Mutating an antibody Fv against a Roadblock/LC7 domain protein

The starting design was an antibody Fv set against a Roadblock/LC7 domain-containing protein from Actinomycetota. All structures were modelled, and whether a mutation strengthened, weakened or maintained binding was decided by calculation, not measurement.

Target: MNGSREDRMSEILRDLRADSPGVEAAVLVSSDAMPLASELGDSMDEELLSAMASSLVASGERVARDLSRGSLDQVYLRGEEGDLVVVRVNDDALLACVVNNQARMGMTLLEVNRCAARLSEII

Starting design: VH: QVQLQQSAAELARPGASVKMSCKASGYTFTKYIMHWVKQRPGQGLEWIGYIFPLVGYIEYNQNFKDKTTLTADKSSSTAYMQLNSLTSEDSAVYYCARESPKGYLDYWGQGTLVTVSA VL: DIVLTQSPASLAVSLGQRATISCRASESVLRGSTDLLNWFQQTPGQPPKLLIYGASNLGSGVPARFSGSGSGTDFSLNIHPMEEDDTAMYFCQQGAKDPLTFGGGTKLEIK

The predicted pose of the binder on its target:
Amino acid sequence: MNGSREDRMSEILRDLRADSPGVEAAVLVSSDAMPLASELGDSMDEELLSAMASSLVASGERVARDLSRGSLDQVYLRGEEGDLVVVRVNDDALLACVVNNQARMGMTLLEVNRCAARLSEII
Amino acid sequence: QVQLQQSAAELARPGASVKMSCKASGYTFTKYIMHWVKQRPGQGLEWIGYIFPLVGYIEYNQNFKDKTTLTADKSSSTAYMQLNSLTSEDSAVYYCARESPKGYLDYWGQGTLVTVSA
Amino acid sequence: DIVLTQSPASLAVSLGQRATISCRASESVLRGSTDLLNWFQQTPGQPPKLLIYGASNLGSGVPARFSGSGSGTDFSLNIHPMEEDDTAMYFCQQGAKDPLTFGGGTKLEIK
């Protein structure tokens, strides 16, 4: 009757993209940098995005620790053509989202953080 | 119950600055977007900008980018707006308003009247 | 910027009759599957009060005599039956794109 946990994760990511059209791609990434679920746009490489998001978080965690800023909560990268948002779901997973620069960013950030909260309940 | 309590009316001279507050209660302050809206007497509503306190993201209407500064204090659940280089055009009521997760402004403060007089 | 044009600017309606206010957007206000076009009521000296969100959804505590309709770029607020307490300014507002914008307002009063 109910889908697997993997089906639930994919459904939550689909809801994110449906509610936040500025989100071009979303990937849920394990602590070992492996994709657990994704909703990708055209020409997106799931494994590459997962690896890049994990690398950003690892660097951010070191910076936060070395500068006594506490635990890393999220990474927000602003590019000329769009943004990347990586938030921690829990100890075991990250949510990485590629965001275009024409979306309402504040609302997008709110929806990404709500998505992370929903994912944390099932992972 | 959600409440937004704004600071008292301000009387200021041209060229000065004022900083007003919007204290939130009845919900988790950091998880909602806070907007600021201007209304001059007898006129319509004009959007100033917003802050998302959880991550510190701020967006300004370009017309207010050089006029206003938005901040938030997470520990006191309070949003602030500072108006700089005041002119008579800044005399208005300023509202704070919370944006629901679905994208609408569901709760509003009572407004802060700013009067700029020479 | 999305321009919202309300009409009429002023409207007088007899008690018990229907009031209709229109709002036309200069471009789509769609976000995902929802038209983020909202309606507010404002009485003098008070902040705006949310009446309708997402084009057609009734705000909390708002009487059922208020309704919203429309999609894409053309939207309407309906009040039926008109009551004394409905005398106010009404604004449409879009939340789909920054900068958020408001319509110019419609003054509604009892004929």
């Amino acid at each position: 009757m109910n889908g697997s946990r993997e089906d639930r994760m994919s459904e939550i990511l689909r809801d994110l993209r449906a509610d936040s059209p500025g989100v071009e791609a979303a990937v849920l990434v394990s602590s070992d940098a492996m994709p657990l679920a994704s909703e990708l746009g055209d020409s997106m490489d799931e494994e590459l995005l997962s690896a890049m998001a994990s690398s950003l978080v690892a660097s951010g965690e070191r910076v936060a620790r070395d500068l006594s800023r506490g635990s890393l909560d999220q990474v927000y990268l602003r590019g000329e053509e769009g943004d990347l948002v990586v938030v921690r779901v829990n100890d075991d997973a990250l949510l990485a989202c590629v965001v275009n620069n024409q979306a309402r960013m504040g609302m997008t950030l709110l929806e990404v953080n709500r998505c992370a909260a929903r994912l944390s309940e099932i992972i | 119950q959600v409440q937004l309590q704004q600071s008292a009316a301000e009387l200021a001279r041209p060229g000065a600055s004022v900083k007003m507050s919007c204290k939130a209660s009845g919900y988790t302050f950091t998880k909602y977007i806070m907007h600021w809206v201007k209304q001059r007497p007898g006129q319509g509503l004009e959007w100033i900008g917003y802050i998302f306190p959880l991550v510190g993201y701020i967006e300004y209407n370009q017309n207010f980018k050089d006029k206003t500064t938005l901040t938030a204090d997470k520990s006191s659940s309070t949003a602030y707006m500072q108006l700089n280089s005041l002119t008579s055009e800044d005399s208005a009521v300023y509202y704070c308003a919370r944006e629901s997760p679905k994208g609408y402004l569901d709760y509003w403060g009572q407004g802060t009247l700013v009067t700029v007089s020479a | 910027d999305i321009v919202l044009t309300q009409s009429p600017a002023s409207l007088a309606v007899s008690l018990g009759q229907r009031a209709t206010i229109s709002c036309r957007a200069s471009e789509s206000v769609l976000r995902g599957s929802t038209d983020l076009l909202n309606w507010f009521q404002q009485t003098p000296g008070q902040p705006p009060k949310l009446l309708i969100y997402g084009a057609s959804n009734l705000g909390s505590g708002v009487p059922a005599r208020f309704s919203g309709s429309g999609s894409g770029t053309d939207f309407s607020l309906n009040i039926h039956p008109m009551e004394e307490d409905d005398t106010a300014m009404y604004f449409c507002q879009q939340g789909a794109k920054d900068p958020l914008t408001f319509g110019g307002g419609t003054k509604l009063e009892i004929k």

Binder residues are marked HC (heavy chain) or LC (light chain), and unmarked residues belong to the target. Numbering runs sequentially along each chain and follows no antibody scheme.

The Fv sat over the helix that begins at Met105. HC Ile33, HC Tyr50, HC Phe52 and HC Tyr57 covered its largely nonpolar face, while HC Leu54 and HC Pro101 reached Asn113 and Arg114 farther along. Arg104, in the preceding loop, formed salt bridges with HC Glu99 and LC Asp98. To one side, LC Arg31 reached Asp19 and Pro21.

1. LC Asp98→Trp sent computed binding sharply down. The CDR-L3 aspartate had lain against Arg104 and paired with its charge, and with tryptophan there the complex could not be placed reliably. Trading a carboxylate for a bulky neutral ring probably cost the salt bridge and may have crowded the arginine.

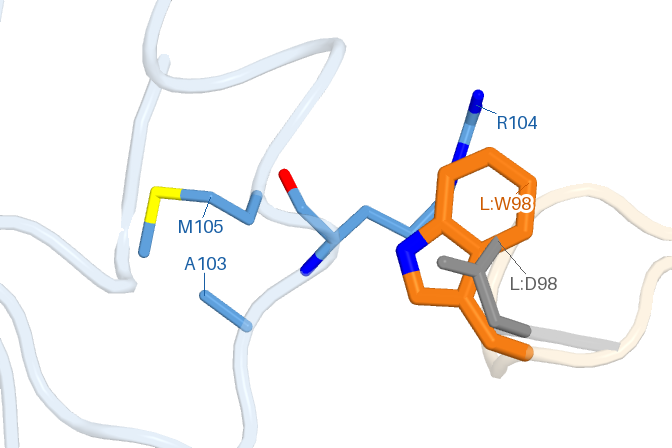
LC Asp98→Trp overlaid on the earlier pose near Arg104, with the old side chain gray, the new one orange and target residues blue. In every panel, a dashed line is a polar contact in that particular model; the text goes by what most predictions agree on, which may be fewer bonds.

2. With HC Glu99→Gly, computed binding fell steeply. This CDR-H3 glutamate had paired with Arg104 and rested against Met107. Glycine could offer neither side-chain contact, and no dependable pose emerged. Together with the first candidate, this suggested that neither acid could cover for the loss of the other.

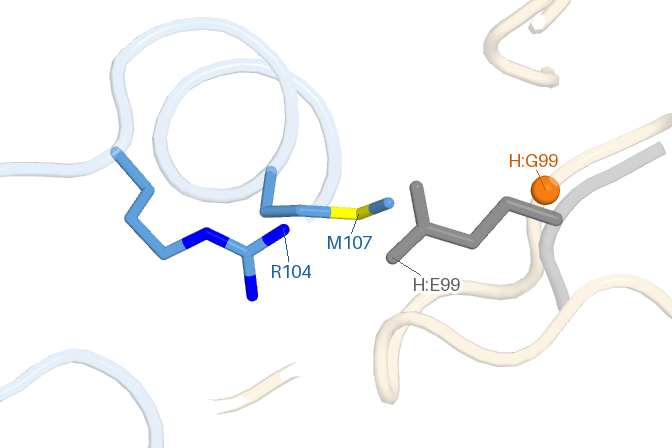
HC Glu99→Gly, with Arg104 and Met107.

3. HC Tyr57→Val + HC Gly103→Thr took computed binding far below the baseline. The CDR-H2 tyrosine had spanned Tyr76, Met105, Gly106 and Leu109 and hydrogen-bonded to Arg78, while the CDR-H3 glycine only grazed Met107. Valine was probably too short to cover that patch, but the pose was uncertain and the threonine could also have interfered.

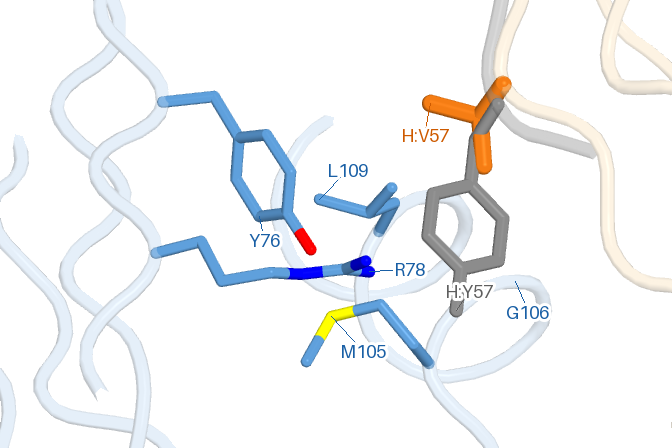
HC Tyr57→Val overlaid on the earlier pose, with Tyr76, Arg78, Met105, Gly106 and Leu109.

4. For HC Tyr32→Met + HC Leu54→Ser, computed binding dropped a long way. The CDR-H1 tyrosine had only brushed Leu110, and the CDR-H2 leucine had leaned on Asn113. Serine may have lacked the necessary reach, or the tyrosine may have supported its own loop. With no trustworthy pose, the cause stayed open.

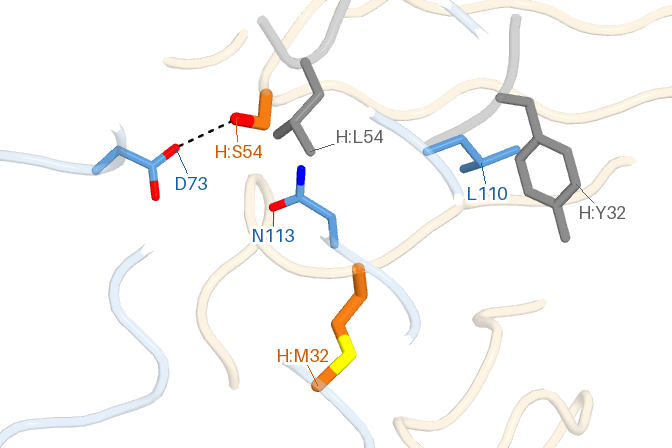
HC Tyr32→Met + HC Leu54→Ser, with Asp73, Leu110 and Asn113.

5. HC Tyr57→Val + LC Lys97→Arg drove computed binding well down. The pose was again unresolved. The CDR-L3 lysine had been marginal to Arg104 and its replacement kept the charge, so suspicion fell on the loss of the broad tyrosine ring, shared with candidate 3.

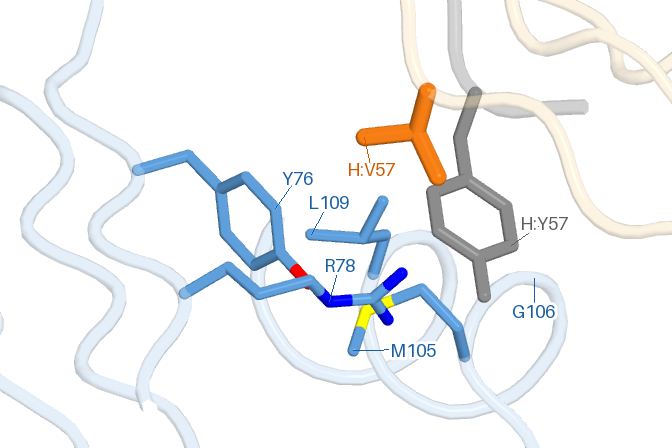
HC Tyr57→Val, with Tyr76, Arg78, Met105, Gly106 and Leu109.

6. With HC Leu54→Gln + LC Lys97→Arg, computed binding went up, and the pair became the baseline. The glutamine kept the leucine's contact with Asn113 and added a hydrogen bond, plausibly because one amide can both donate to and accept from another. LC Arg97 merely skimmed Gln102 and Arg104, making the glutamine the likelier contributor.

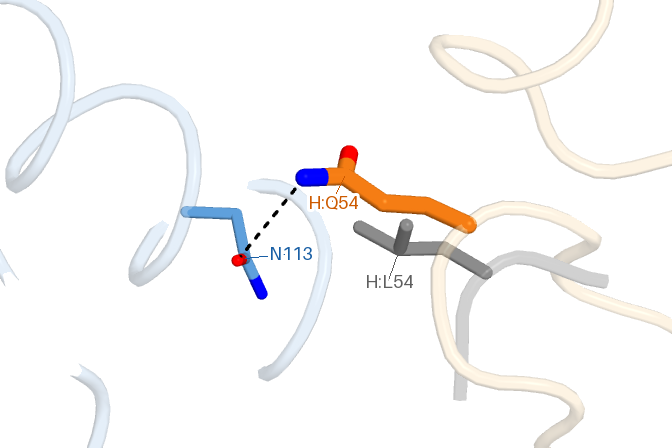
HC Leu54→Gln, with Asn113.

7. HC Ile33→Val + HC Gln54→Arg lowered computed binding greatly. No reliable pose remained. Valine trimmed a CDR-H1 side chain that had touched Gly106 and Leu110, while arginine replaced the partner of Asn113 with a long cation in the neighborhood of Arg114. Either could have been responsible.

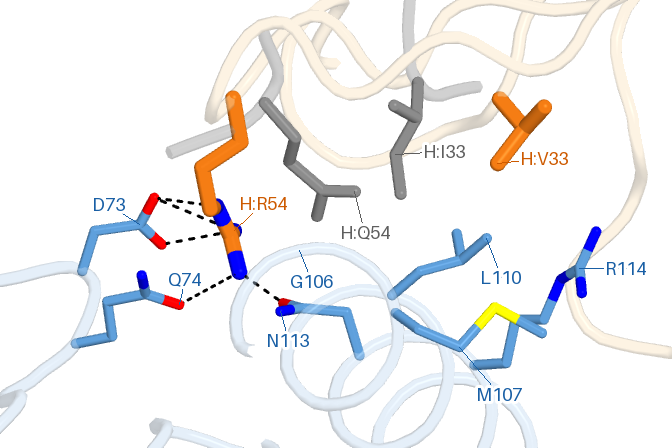
HC Ile33→Val + HC Gln54→Arg, with Gly106, Leu110, Asn113 and Arg114.

8. After HC Tyr50→Glu + LC Gly95→Ala, computed binding rose substantially, and both mutations were carried forward. The CDR-H2 tyrosine had lain against Gly106 and hydrogen-bonded to its backbone, whereas the glutamate formed another salt bridge with Arg104. In CDR-L3, the alanine lost the glycine's backbone hydrogen bond to Arg104, and elsewhere LC Arg31 gained one to the backbone of Gln102. Added negative charge around Arg104 was the most plausible explanation, although neither mutation was tested alone.

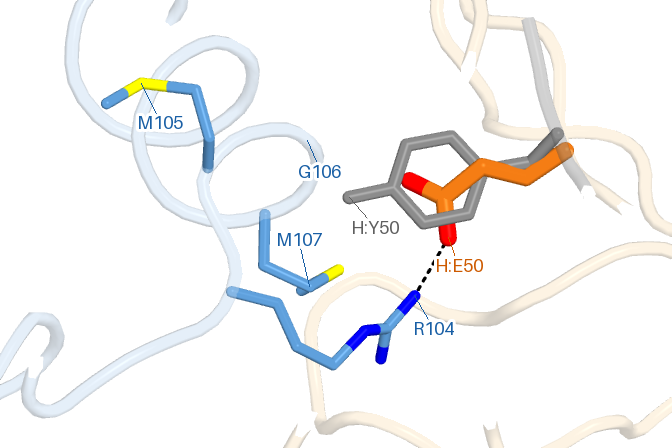
HC Tyr50→Glu, with Arg104, Met105, Gly106 and Met107.

9. Computed binding under HC Phe52→Gln + HC Ser100→Thr went down. The CDR-H2 phenylalanine had covered Leu109 and Leu110, but glutamine kept only Leu110 and was probably too polar for that surface. The threonine, like the serine, hardly met Map-edge residue Met107. New hydrogen bonds from HC Tyr57 to Arg78 and from the LC Ala95 backbone to Arg104 did not compensate, and LC Arg31 lost its bond to Gln102.

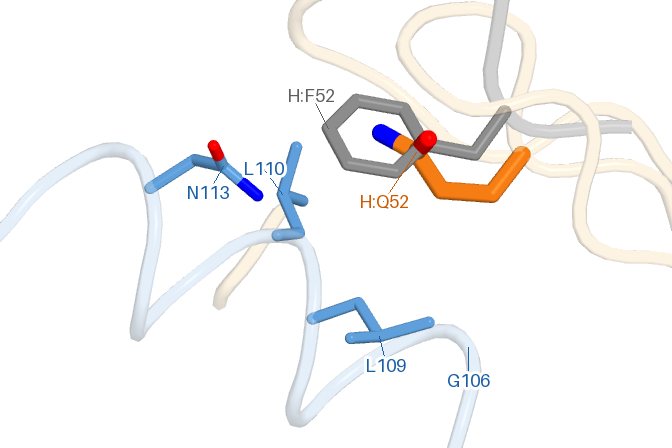
HC Phe52→Gln, with Gly106, Leu109, Leu110 and Asn113.

10. HC Tyr57→Phe + LC Leu100→Arg brought a large fall in computed binding. Phenylalanine preserved the tyrosine's contacts with Met105, Gly106 and Leu109. In CDR-L3, however, a leucine that had flanked Arg104 gave way to a positive charge close beside it. Repulsion was the likely cause, though a role for the missing hydroxyl could not be excluded.

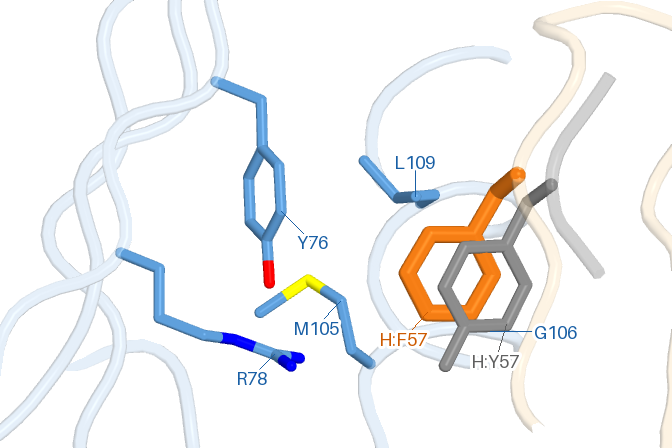
HC Tyr57→Phe, with Tyr76, Arg78, Met105, Gly106 and Leu109.

11. The reversion LC Arg97→Lys left computed binding essentially unchanged, and the baseline kept its arginine. Both side chains made only glancing contact with Arg104. This indifference supported HC Gln54 as the source of the gain in candidate 6.

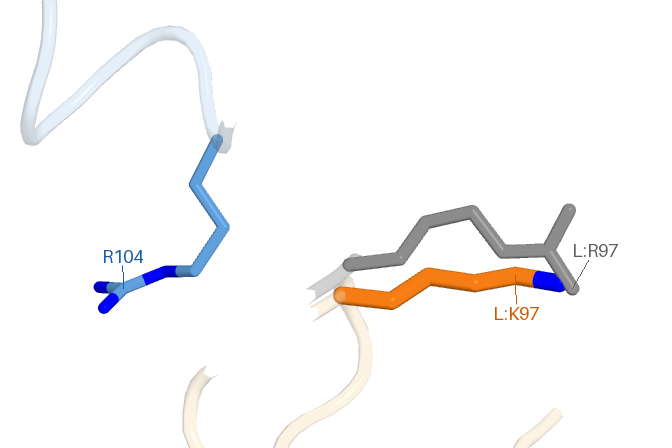
LC Arg97→Lys, with Arg104.

12. When HC Ile33→Asn + HC Pro101→Tyr was tried, computed binding declined. Asparagine exchanged the isoleucine's nonpolar contacts with Gly106, Met107 and Leu110 for a hydrogen bond to the Gly106 backbone, and HC Glu99 lost touch with Met107. The CDR-H3 tyrosine reached Leu110 and Glu111 as well as the proline's partner, Arg114. These and other new contacts apparently did not repay the loss of the isoleucine, or perhaps of the proline's rigidity.

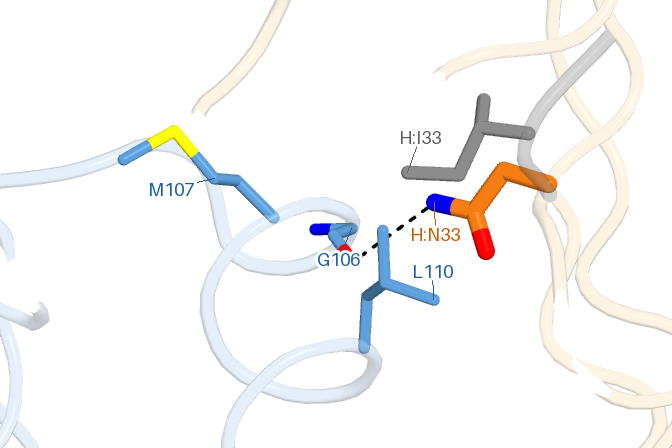
HC Ile33→Asn, with Gly106, Met107 and Leu110.

13. HC Ile33→Gly + HC Gln54→Ala cut computed binding heavily. Glycine retained only a trace of contact with Leu110, and alanine left Asn113 and scarcely reached Gln74. LC Arg31 also lost its bond to Gln102. Shortening both side chains presumably left too much of the helix uncovered.

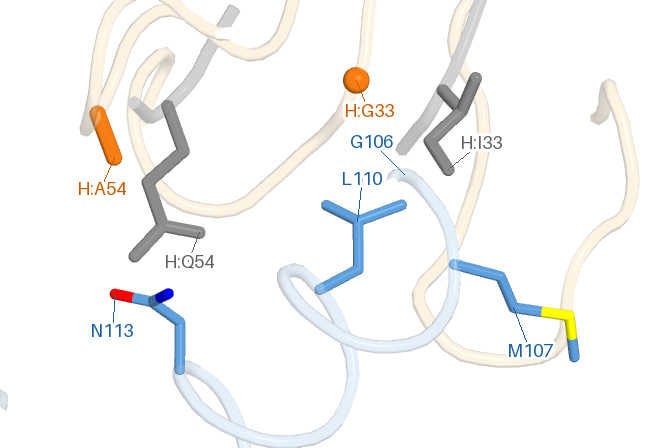
HC Ile33→Gly + HC Gln54→Ala, with Gly106, Met107, Leu110 and Asn113.

14. HC Val55→Leu moved computed binding down. The larger CDR-H2 side chain pressed against Gln74 and Leu109, which valine had only brushed. However, HC Gln54 no longer rested on Asn113, and LC Arg31 lost its bond to Gln102. The extra bulk may have shifted the Fv at the expense of more useful contacts.

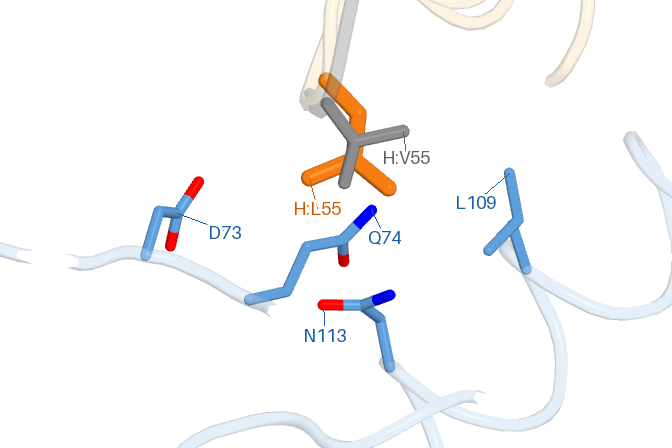
HC Val55→Leu, with Asp73, Gln74, Leu109 and Asn113.

15. With HC Ile33→Trp + HC Val55→Gln, computed binding ended far lower. The complex had no credible placement. Tryptophan may have been too large for the isoleucine's space over Gly106, Met107 and Leu110, and glutamine lengthened a position where leucine had already fared poorly. Their effects could not be separated.

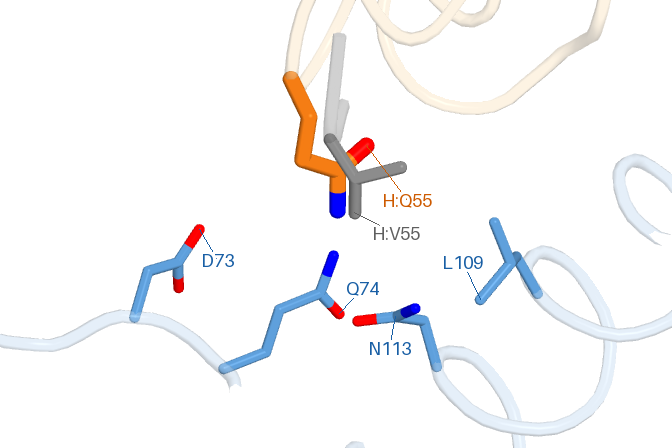
HC Val55→Gln overlaid on the earlier pose, with Asp73, Gln74, Leu109 and Asn113.

16. LC Arg31→Tyr raised computed binding and entered the baseline. The CDR-L1 arginine had hydrogen-bonded to the Gln102 backbone, whereas the tyrosine lay against Pro21 and Glu111 and hydrogen-bonded to the latter. A ring tipped with a hydroxyl seemed well suited to a proline beside an acid. Elsewhere, hydrogen bonds from HC Gln54 to Asn113 and from the LC Ala95 backbone to Arg104 returned, and HC Val55 settled against Leu109. LC Asp98 kept its salt bridge but lost some close contact with Arg104.

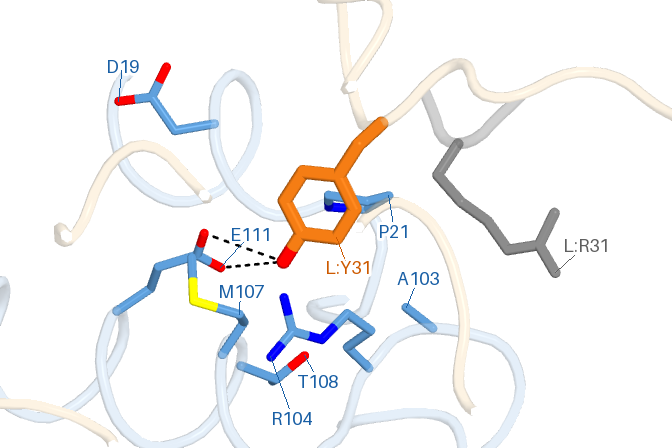
LC Arg31→Tyr, with Asp19, Pro21, Met107 and Glu111.

17. For HC Gln54→Asp + LC Ala96→Lys, computed binding went down. The shorter aspartate gave up Asn113 and found no lasting partner. The CDR-L3 lysine made a backbone-to-backbone hydrogen bond with Arg104, which alanine had only skirted, but also brought positive charge to that region. Among other shifts, LC Tyr31 lost its bond to Glu111 and HC Ile33 left Met107. Either mutation could have contributed to the decline.

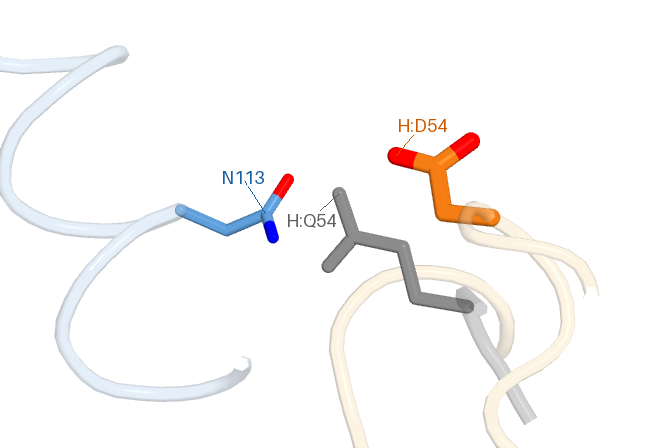
HC Gln54→Asp, with Asn113.

Candidate 16 was the best design overall, with a confidently modelled interface and computed binding far above the start. It carried HC Tyr50→Glu + HC Leu54→Gln + LC Arg31→Tyr + LC Gly95→Ala + LC Lys97→Arg.

Final design: VH: QVQLQQSAAELARPGASVKMSCKASGYTFTKYIMHWVKQRPGQGLEWIGEIFPQVGYIEYNQNFKDKTTLTADKSSSTAYMQLNSLTSEDSAVYYCARESPKGYLDYWGQGTLVTVSA VL: DIVLTQSPASLAVSLGQRATISCRASESVLYGSTDLLNWFQQTPGQPPKLLIYGASNLGSGVPARFSGSGSGTDFSLNIHPMEEDDTAMYFCQQAARDPLTFGGGTKLEIK

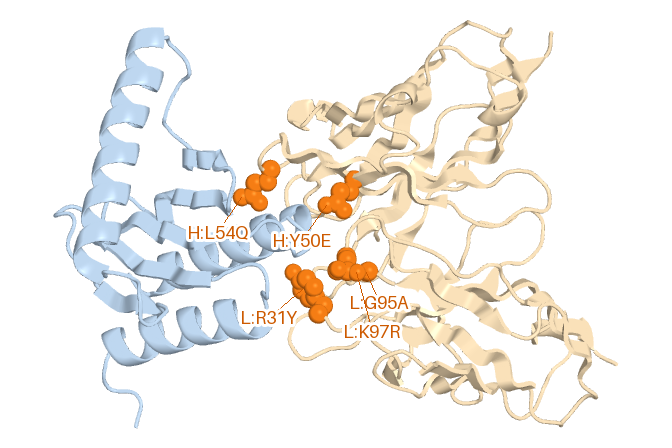
The final complex, with the target pale blue, the binder pale orange and side chains that differ from the start as orange spheres.

The predictions favored surrounding Arg104 with acids, here HC Glu50, HC Glu99 and LC Asp98, with nonpolar LC Leu100 alongside. Over Gly106, Met107, Leu109 and Leu110 they favored closely fitted hydrophobic side chains: isoleucine at HC 33 and aromatic rings at HC 52 and HC 57. At the edges, they preferred glutamine at HC 54 for Asn113, a compact valine at HC 55, and tyrosine at LC 31 for Pro21 and Glu111. LC 97 accepted either lysine or arginine.

The clearest changes to avoid were removing an acid from around Arg104 and enlarging HC Val55. On the weaker evidence of paired mutations, the predictions also disfavored a new cation beside Arg104, resizing HC Ile33, and shrinking the side chains over the nonpolar helix face or making them polar.